Editing a nanobody against a bacterial XRE family transcriptional regulator

The target, an XRE family transcriptional regulator: MSVSYKKLWIHLIEKNMKRTDLIKLTGITSNTLANMGKDEYISMKNLERICKAMNLTPSDILEFVED

The starting nanobody, numbered sequentially along its chain: QVQLQESGGGLVQAGGSLRLSCAASGTTVSINPMGWYRQAPGKQREWVAGIYTSGHITYADFVKGRFTISRDNAKNTVFLQMNSLKPEDTAVYYCNRLFTSLGESASPWGKGTQVTVSS

Backbone model:
């Protein structure tokens, strides 16, 4: 099992938002954003920050995929 | 239940301006990213502008600085100031949340407000 943030990137593209805008919008660090770009796990606190900023649930942001 | 009431549309000559309003109930615009959309005859509904709870704003490329989205949290209302209107802006304009969460019913659309731009 691994994680994919593809759903999040699609949301951003559809609304003309750059990935780097997430830092200011959510309070995540640039390092956290870089890890998400590599499909690495993030803390539950960072997931909460993203969900609150976009008013979305975790399942709207990520999915687990088979390796 | 989410209800959205758009107003402020009308007939205007090219180069003119209109200000659209969206009165929301059943959702709170200060804590939900909101947006404007439009649908021209025979076309799919398309996103126009969005405003996030932080105040961050995004626009579709075709807006090219002509429109401004804003909100009044006290009135639970979102606005779209449209300047330098072109005939290609003719459409029914709708407001809605920018995103619908998985496991929620899709937010209902309002009736929209007609914007007609004559040459």
């Amino acid at each position: 099992m691994s994680v994919s943030y593809k759903k999040l990137w699609i949301h951003l593209i559809e609304k003309n938002m750059k990935r780097t805008d997430l830092i200011k919008l959510t309070g995540i660090t640039s390092n956290t954003l870089a890890n998400m770009g590599k499909d690495e796990y993030i803390s539950m606190k960072n997931l909460e920050r993203i969900c609150k900023a976009m008013n979305l649930t975790p399942s709207d942001i990520l999915e687990f995929v088979e390796d | 239940q989410v209800q959205l009431q758009e107003s402020g549309g009308g007939l205007v000559q090219a180069g003119g301006s209109l200000r659209l309003s969206c009165a929301a109930s059943g959702t709170t615009v200060s804590i939900n990213p909101m947006g404007w959309y439009r649908q021209a005859p025979g076309k799919q509904r398309e996103w126009v502008a969005g405003i996030y709870t932080s105040g961050h704003i995004t626009y579709a490329d075709f807006v090219k600085g002509r429109f401004t989205i804003s909100r009044d949290n006290a009135k639970n209302t979102v606005f779209l100031q449209m300047n330098s209107l072109k005939p290609e802006d003719t459409a029914v304009y709708y407001c809605n949340r920018l995103f619908t969460s998985l496991g929620e019913s899709a937010s209902p659309w309002g009736k929209g407000t007609q914007v007609t731009v004559s040459s």

All structures and changes in binding described here were predicted by computation, and none was measured.

The first variant, L98D in CDR3, ranked far worse than the starting design. The binder's Leu98 had lain against the target's Lys15 and hydrogen-bonded to it through its backbone. With aspartate, no reliable complex emerged. An acid near a lysine looks attractive, but lysine also has a long hydrocarbon stem, which leucine probably covered better.

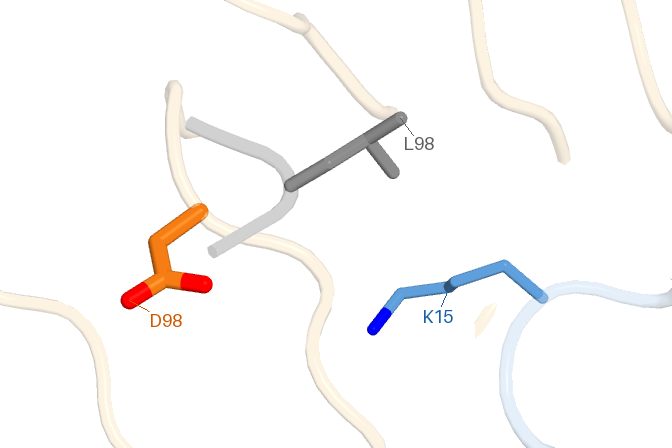
L98D overlaid on the earlier pose beside target Lys15, with the old side chain gray, the new one orange and target residues blue. Here and below, any dashes link polar atoms that lie close in one sampled model; the description keeps to bonds found in a majority of the models.

Combining Y52F and S54A in CDR2 with S101Q in CDR3 also gave a far worse ranking. The binder's Tyr52 had rested on target Met17 and Leu25, Ser54 had grazed Leu25, and Ser101 had hydrogen-bonded to Asp60. The variant could not be placed with confidence, so the damage could not be traced to any one edit.

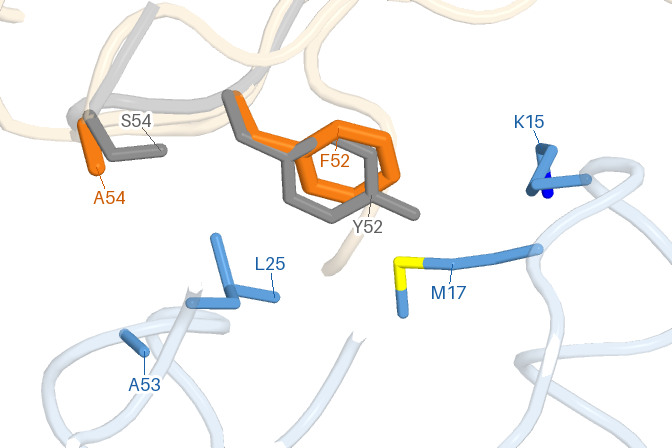
Y52F and S54A overlaid on the earlier pose, with target Lys15, Met17, Leu25 and Ala53.

Next came S54N, I57T and G103S, which together ranked better and became the working design. In CDR2, the longer Asn54 made fuller contact with target Leu25, while position 57 had no lasting contact before or after. In CDR3, Ser103 began to brush the target's Thr57. Both new contacts may have helped, but their effects were not separated.

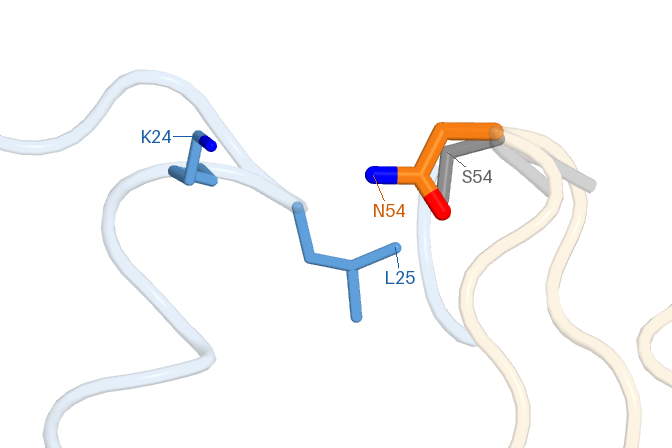
S54N with target Lys24 and Leu25.

A variant carrying Y52K, H56W and S103N ranked far worse than the working design. The binder's Trp56 reached target Lys24, Asn103 hydrogen-bonded to Ser59, and CDR3 gained further contacts, though Asn54 lost Leu25. Lys52 still lay against target Met17 and Leu25, and putting a charge on that nonpolar patch may have outweighed the gains.

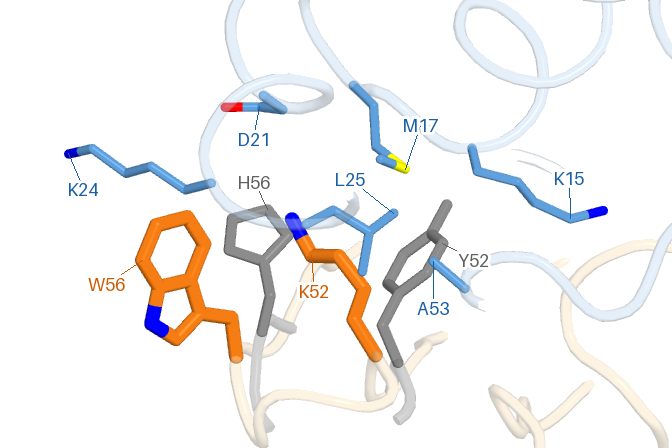
Y52K and H56W with target Lys15, Met17, Asp21, Lys24, Leu25 and Ala53.

In CDR1, N32Q with P33Y ranked far worse too, leaving no dependable pose. The binder's Asn32 had hydrogen-bonded to target Asn55, and Pro33 had sat against Met54. Both replacements were larger, and removing proline also frees the backbone, so crowding or a change in loop shape could have been responsible.

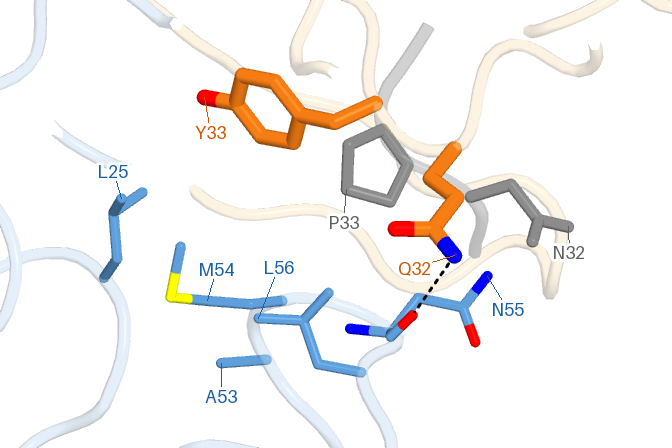
P33Y and N32Q with target Leu25, Ala53, Met54, Asn55 and Leu56.

Y52L on its own ranked far better and joined the working design. Leucine kept the tyrosine's partners, target Met17 and Leu25. Elsewhere, the binder's Thr58 gained a hydrogen bond to the backbone of target Asn16, and Phe99 reached Met17. A smaller, fully nonpolar side chain seemed to suit this patch and let its neighbors settle closer.

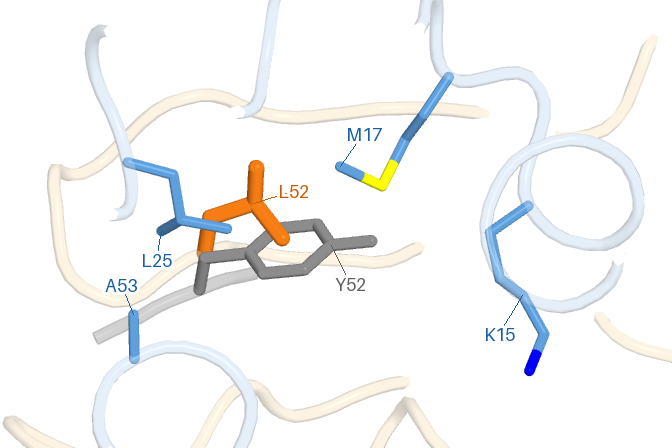
Y52L with target Lys15, Met17, Leu25 and Ala53.

Pairing T58V with S105E produced a far worse ranking. The binder's Thr58, in CDR2, had hydrogen-bonded to the backbone of target Lys15 and Asn16. Valine has a similar shape but no hydroxyl, and it only leaned on Met17. The binder's Asn54 also lost Leu25, and Arg97 lost its bond to the backbone of Asn55. Position 105 stayed clear of the target, making the missing hydroxyl the likelier cause.

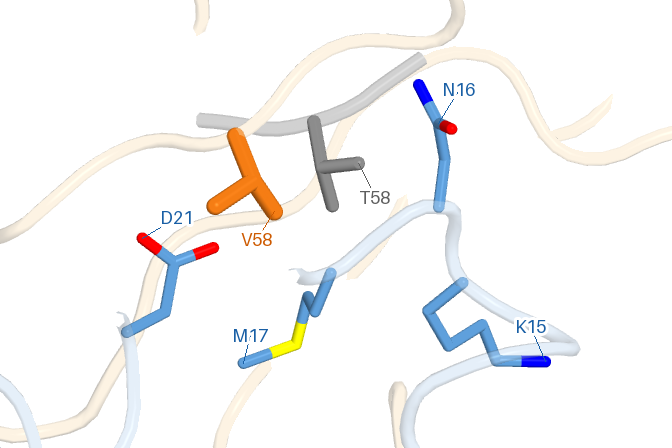
T58V with target Lys15, Asn16, Met17 and Asp21.

The single CDR2 edit T53I ranked far worse. Threonine had only skimmed target Leu25 and Ala53, whereas isoleucine pressed against Asn55. The binder's Arg97 lost its hydrogen bond to the backbone of that same Asn55, Thr58 lost its bond to Asn16, and Asn54 left Leu25. In this setting the extra bulk apparently disturbed more than it added.

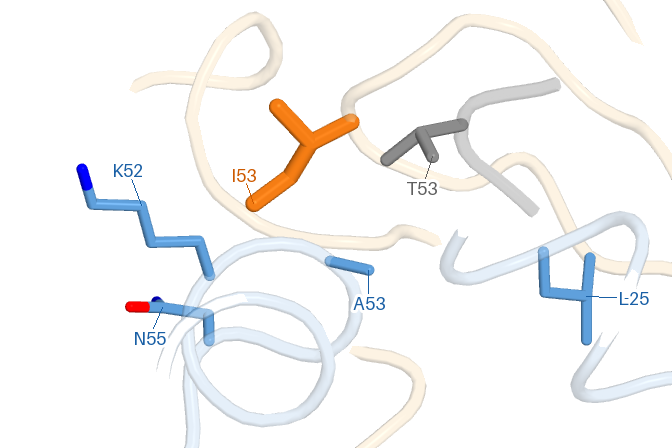
T53I with target Leu25, Lys52, Ala53 and Asn55.

With I31K in CDR1, the design ranked worse. Isoleucine had made glancing contact with the target's Lys52, and the new lysine found no steady partner. The binder's Asn54 and Arg97 again lost their contacts with Leu25 and Asn55. Repulsion between the lysines was plausible, though the contacts did not establish it.

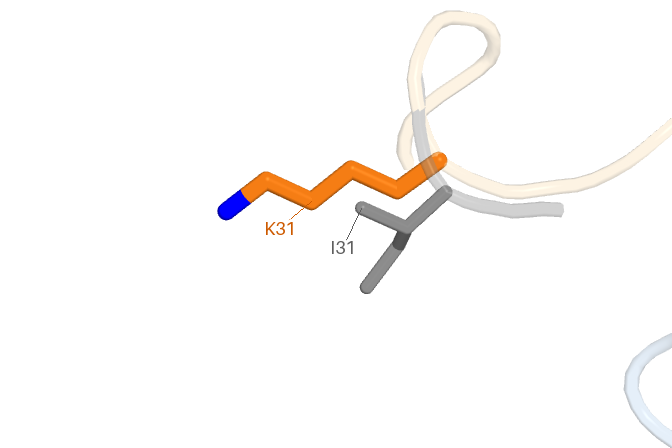
I31K, with no target residue near enough to be drawn.

T53I was then tried together with H56W, and the pair ranked better and was carried forward. The binder's His56 had only brushed target Asp21, but the broad tryptophan ring lay across Asp21 and Lys24. Ile53 now rested on Ala53 of the target, although the Asn54 contact with Leu25 and the Thr58 bond to Asn16 were lost. Since T53I alone had ranked far worse on the same background, tryptophan made the difference, perhaps by seating the loop differently. Whether it needed isoleucine was not tested.

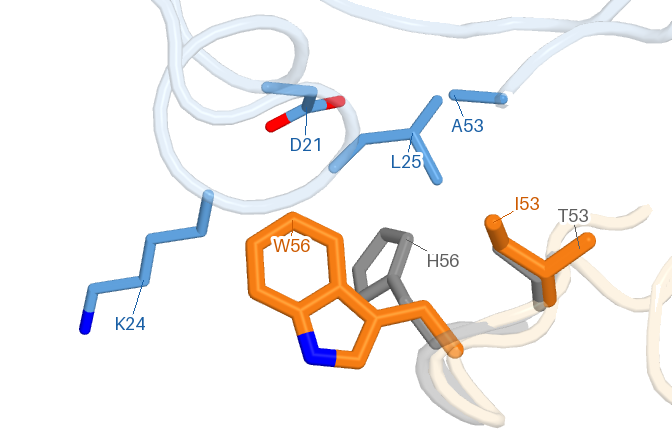
T53I and H56W with target Asp21, Lys24, Leu25 and Ala53.

L52F plus S103N ranked worse than this new working design. The binder's Phe52 kept target Met17 and Leu25, and Trp56 gained Leu25. Ser103 had by now been hydrogen-bonding to target Thr57 and Ser59, and asparagine kept those bonds while adding Asp60. The richer contacts did not explain the decline, though a ring at 52 may have fitted less well, as tyrosine had.

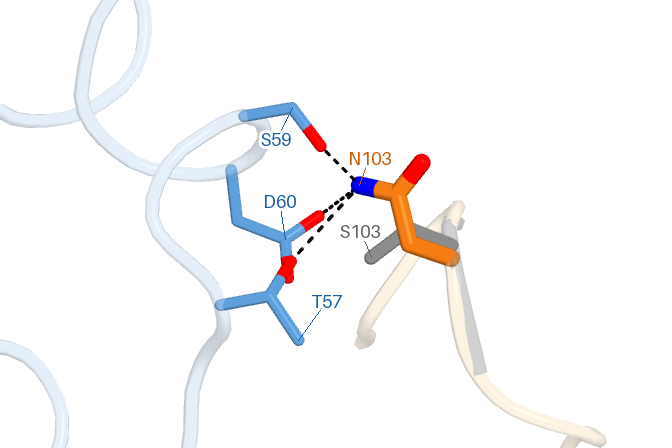
S103N with target Thr57, Ser59 and Asp60.

The ranking was far worse for W56L, T58V and S103G together, and each edit removed something. The binder's Leu56 kept target Asp21 but no longer reached Lys24. Val58 gave up the hydrogen bond to the Lys15 backbone for light contacts. Gly103, having no side chain, lost the bonds to Thr57 and Ser59 and merely grazed Asp60. Their shares of the loss were unknown.

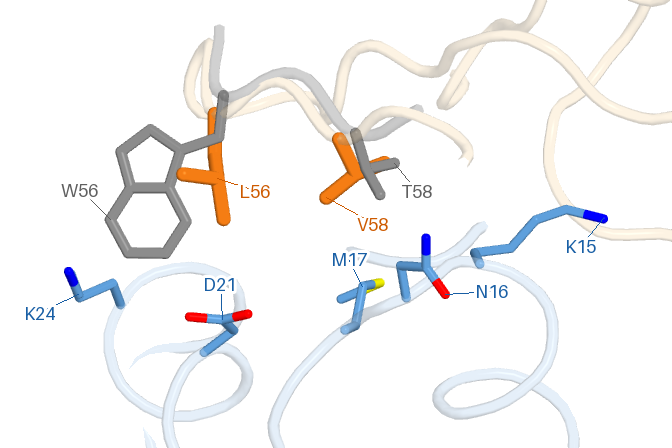
T58V and W56L with target Lys15, Asn16, Met17, Asp21 and Lys24.

Another variant, with L52M, L98E and S103T, ranked far worse. The binder's Met52 retained target Met17 and Leu25. Glu98 formed a salt bridge with Lys15, and framework Tyr37 gained a hydrogen bond to it, but the backbone bond from position 98 disappeared. Thr103 lost serine's hydrogen bonds, Phe99 left Met17, and Asn32 lost its packing against Asn55. The salt bridge evidently did not make up for the other changes.

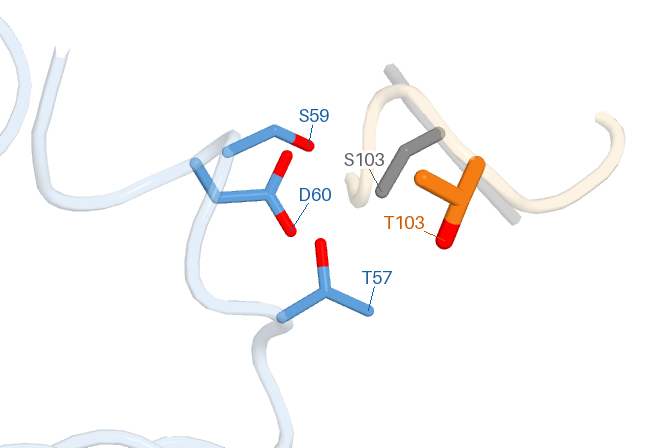
S103T with target Thr57, Ser59 and Asp60.

Changing two binder leucines, with L52I and L102S, gave a worse ranking. Ile52 held target Leu25 but lost Met17, while Trp56 traded Lys24 for Met17. Ser102 kept the backbone hydrogen bond to Asp60 and added another through its side chain. Isoleucine branches closer to the backbone than leucine and may have filled the patch less well, but it was not tested alone.

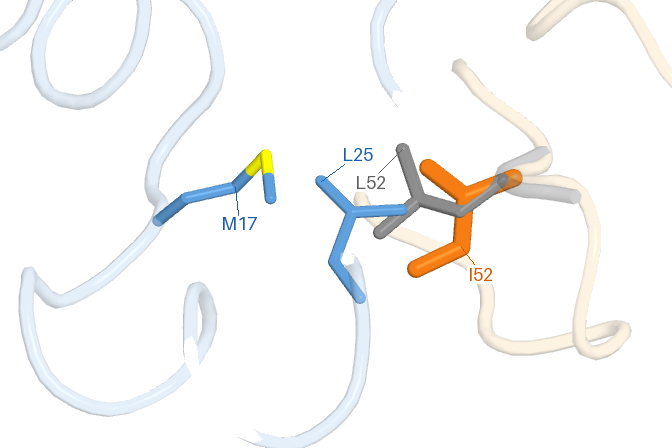
L52I with target Met17 and Leu25.

L98Y ranked far worse, and no trustworthy complex was found. The binder's Leu98 had again supplied both packing and a backbone hydrogen bond at target Lys15. Taken with the aspartate and glutamate variants, this suggested that the site needed a nonpolar side chain of about leucine's size and shape.

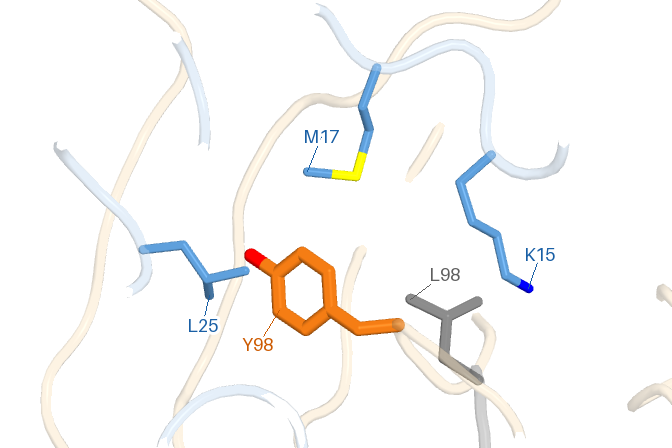
L98Y with target Lys15, Met17 and Leu25.

R97K with F99V, both in CDR3, likewise ranked far worse and gave no reliable pose. The binder's Arg97 had hydrogen-bonded to the backbone of target Asn55, and Phe99 had nestled among His11, Lys15, Met17, Met54 and Leu56. Valine was probably too small for that space, and lysine may have lacked arginine's reach. Either could have caused the loss.

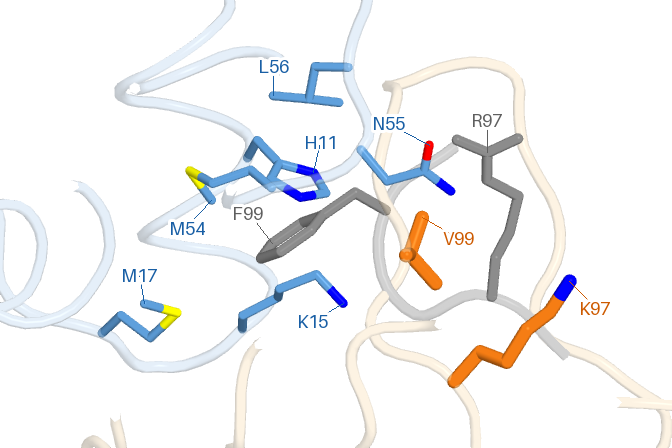
F99V and R97K with target His11, Lys15, Met17, Met54, Asn55 and Leu56.

The best design overall was the one completed by T53I and H56W, which also carried Y52L, S54N, I57T and G103S. It ranked far better than the start and had a confidently predicted interface.

Its sequence: QVQLQESGGGLVQAGGSLRLSCAASGTTVSINPMGWYRQAPGKQREWVAGILINGWTTYADFVKGRFTISRDNAKNTVFLQMNSLKPEDTAVYYCNRLFTSLSESASPWGKGTQVTVSS

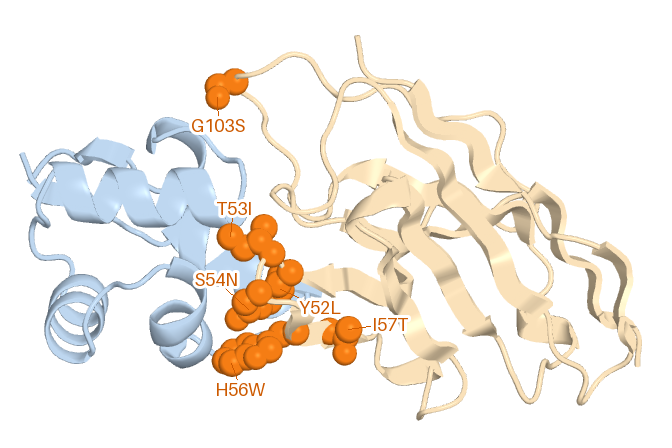
The whole final complex, with the target pale blue, the binder pale orange and side chains that differ from the start as orange spheres.

For this target, the predictions favored well-fitted nonpolar side chains at the center of the interface. These were the binder's Leu52 on target Met17 and Leu25, Leu98 along Lys15, and Phe99 in the space bounded by His11, Lys15, Met17, Met54 and Leu56. Pro33 covered target Met54, and framework Trp47 lay against Lys15 and Asn16. At the edge, a broad ring at binder position 56 suited Asp21 and Lys24, and Ile53 was favored only in its company.

Around that center, the predictions favored keeping the polar anchors. The binder's Thr58 hydroxyl met the Lys15 backbone, Asp61 and the Tyr59 backbone met Asn16, and Asn32 and Arg97 met Asn55. In CDR3, Ser101 and the Leu102 backbone held target Asp60, while the small Ser103 bonded to Thr57 and Ser59.

The predictions argued against acids or tyrosine at binder position 98 and against lysine at 31. With less certainty, because the edits came in groups, they also disfavored a charge or phenylalanine at 52, loss of the hydroxyl at 58, bulkier residues at 32 and 33, and a smaller one at 99. Extra hydrogen bonds or a salt bridge were no guarantee of stronger predicted binding.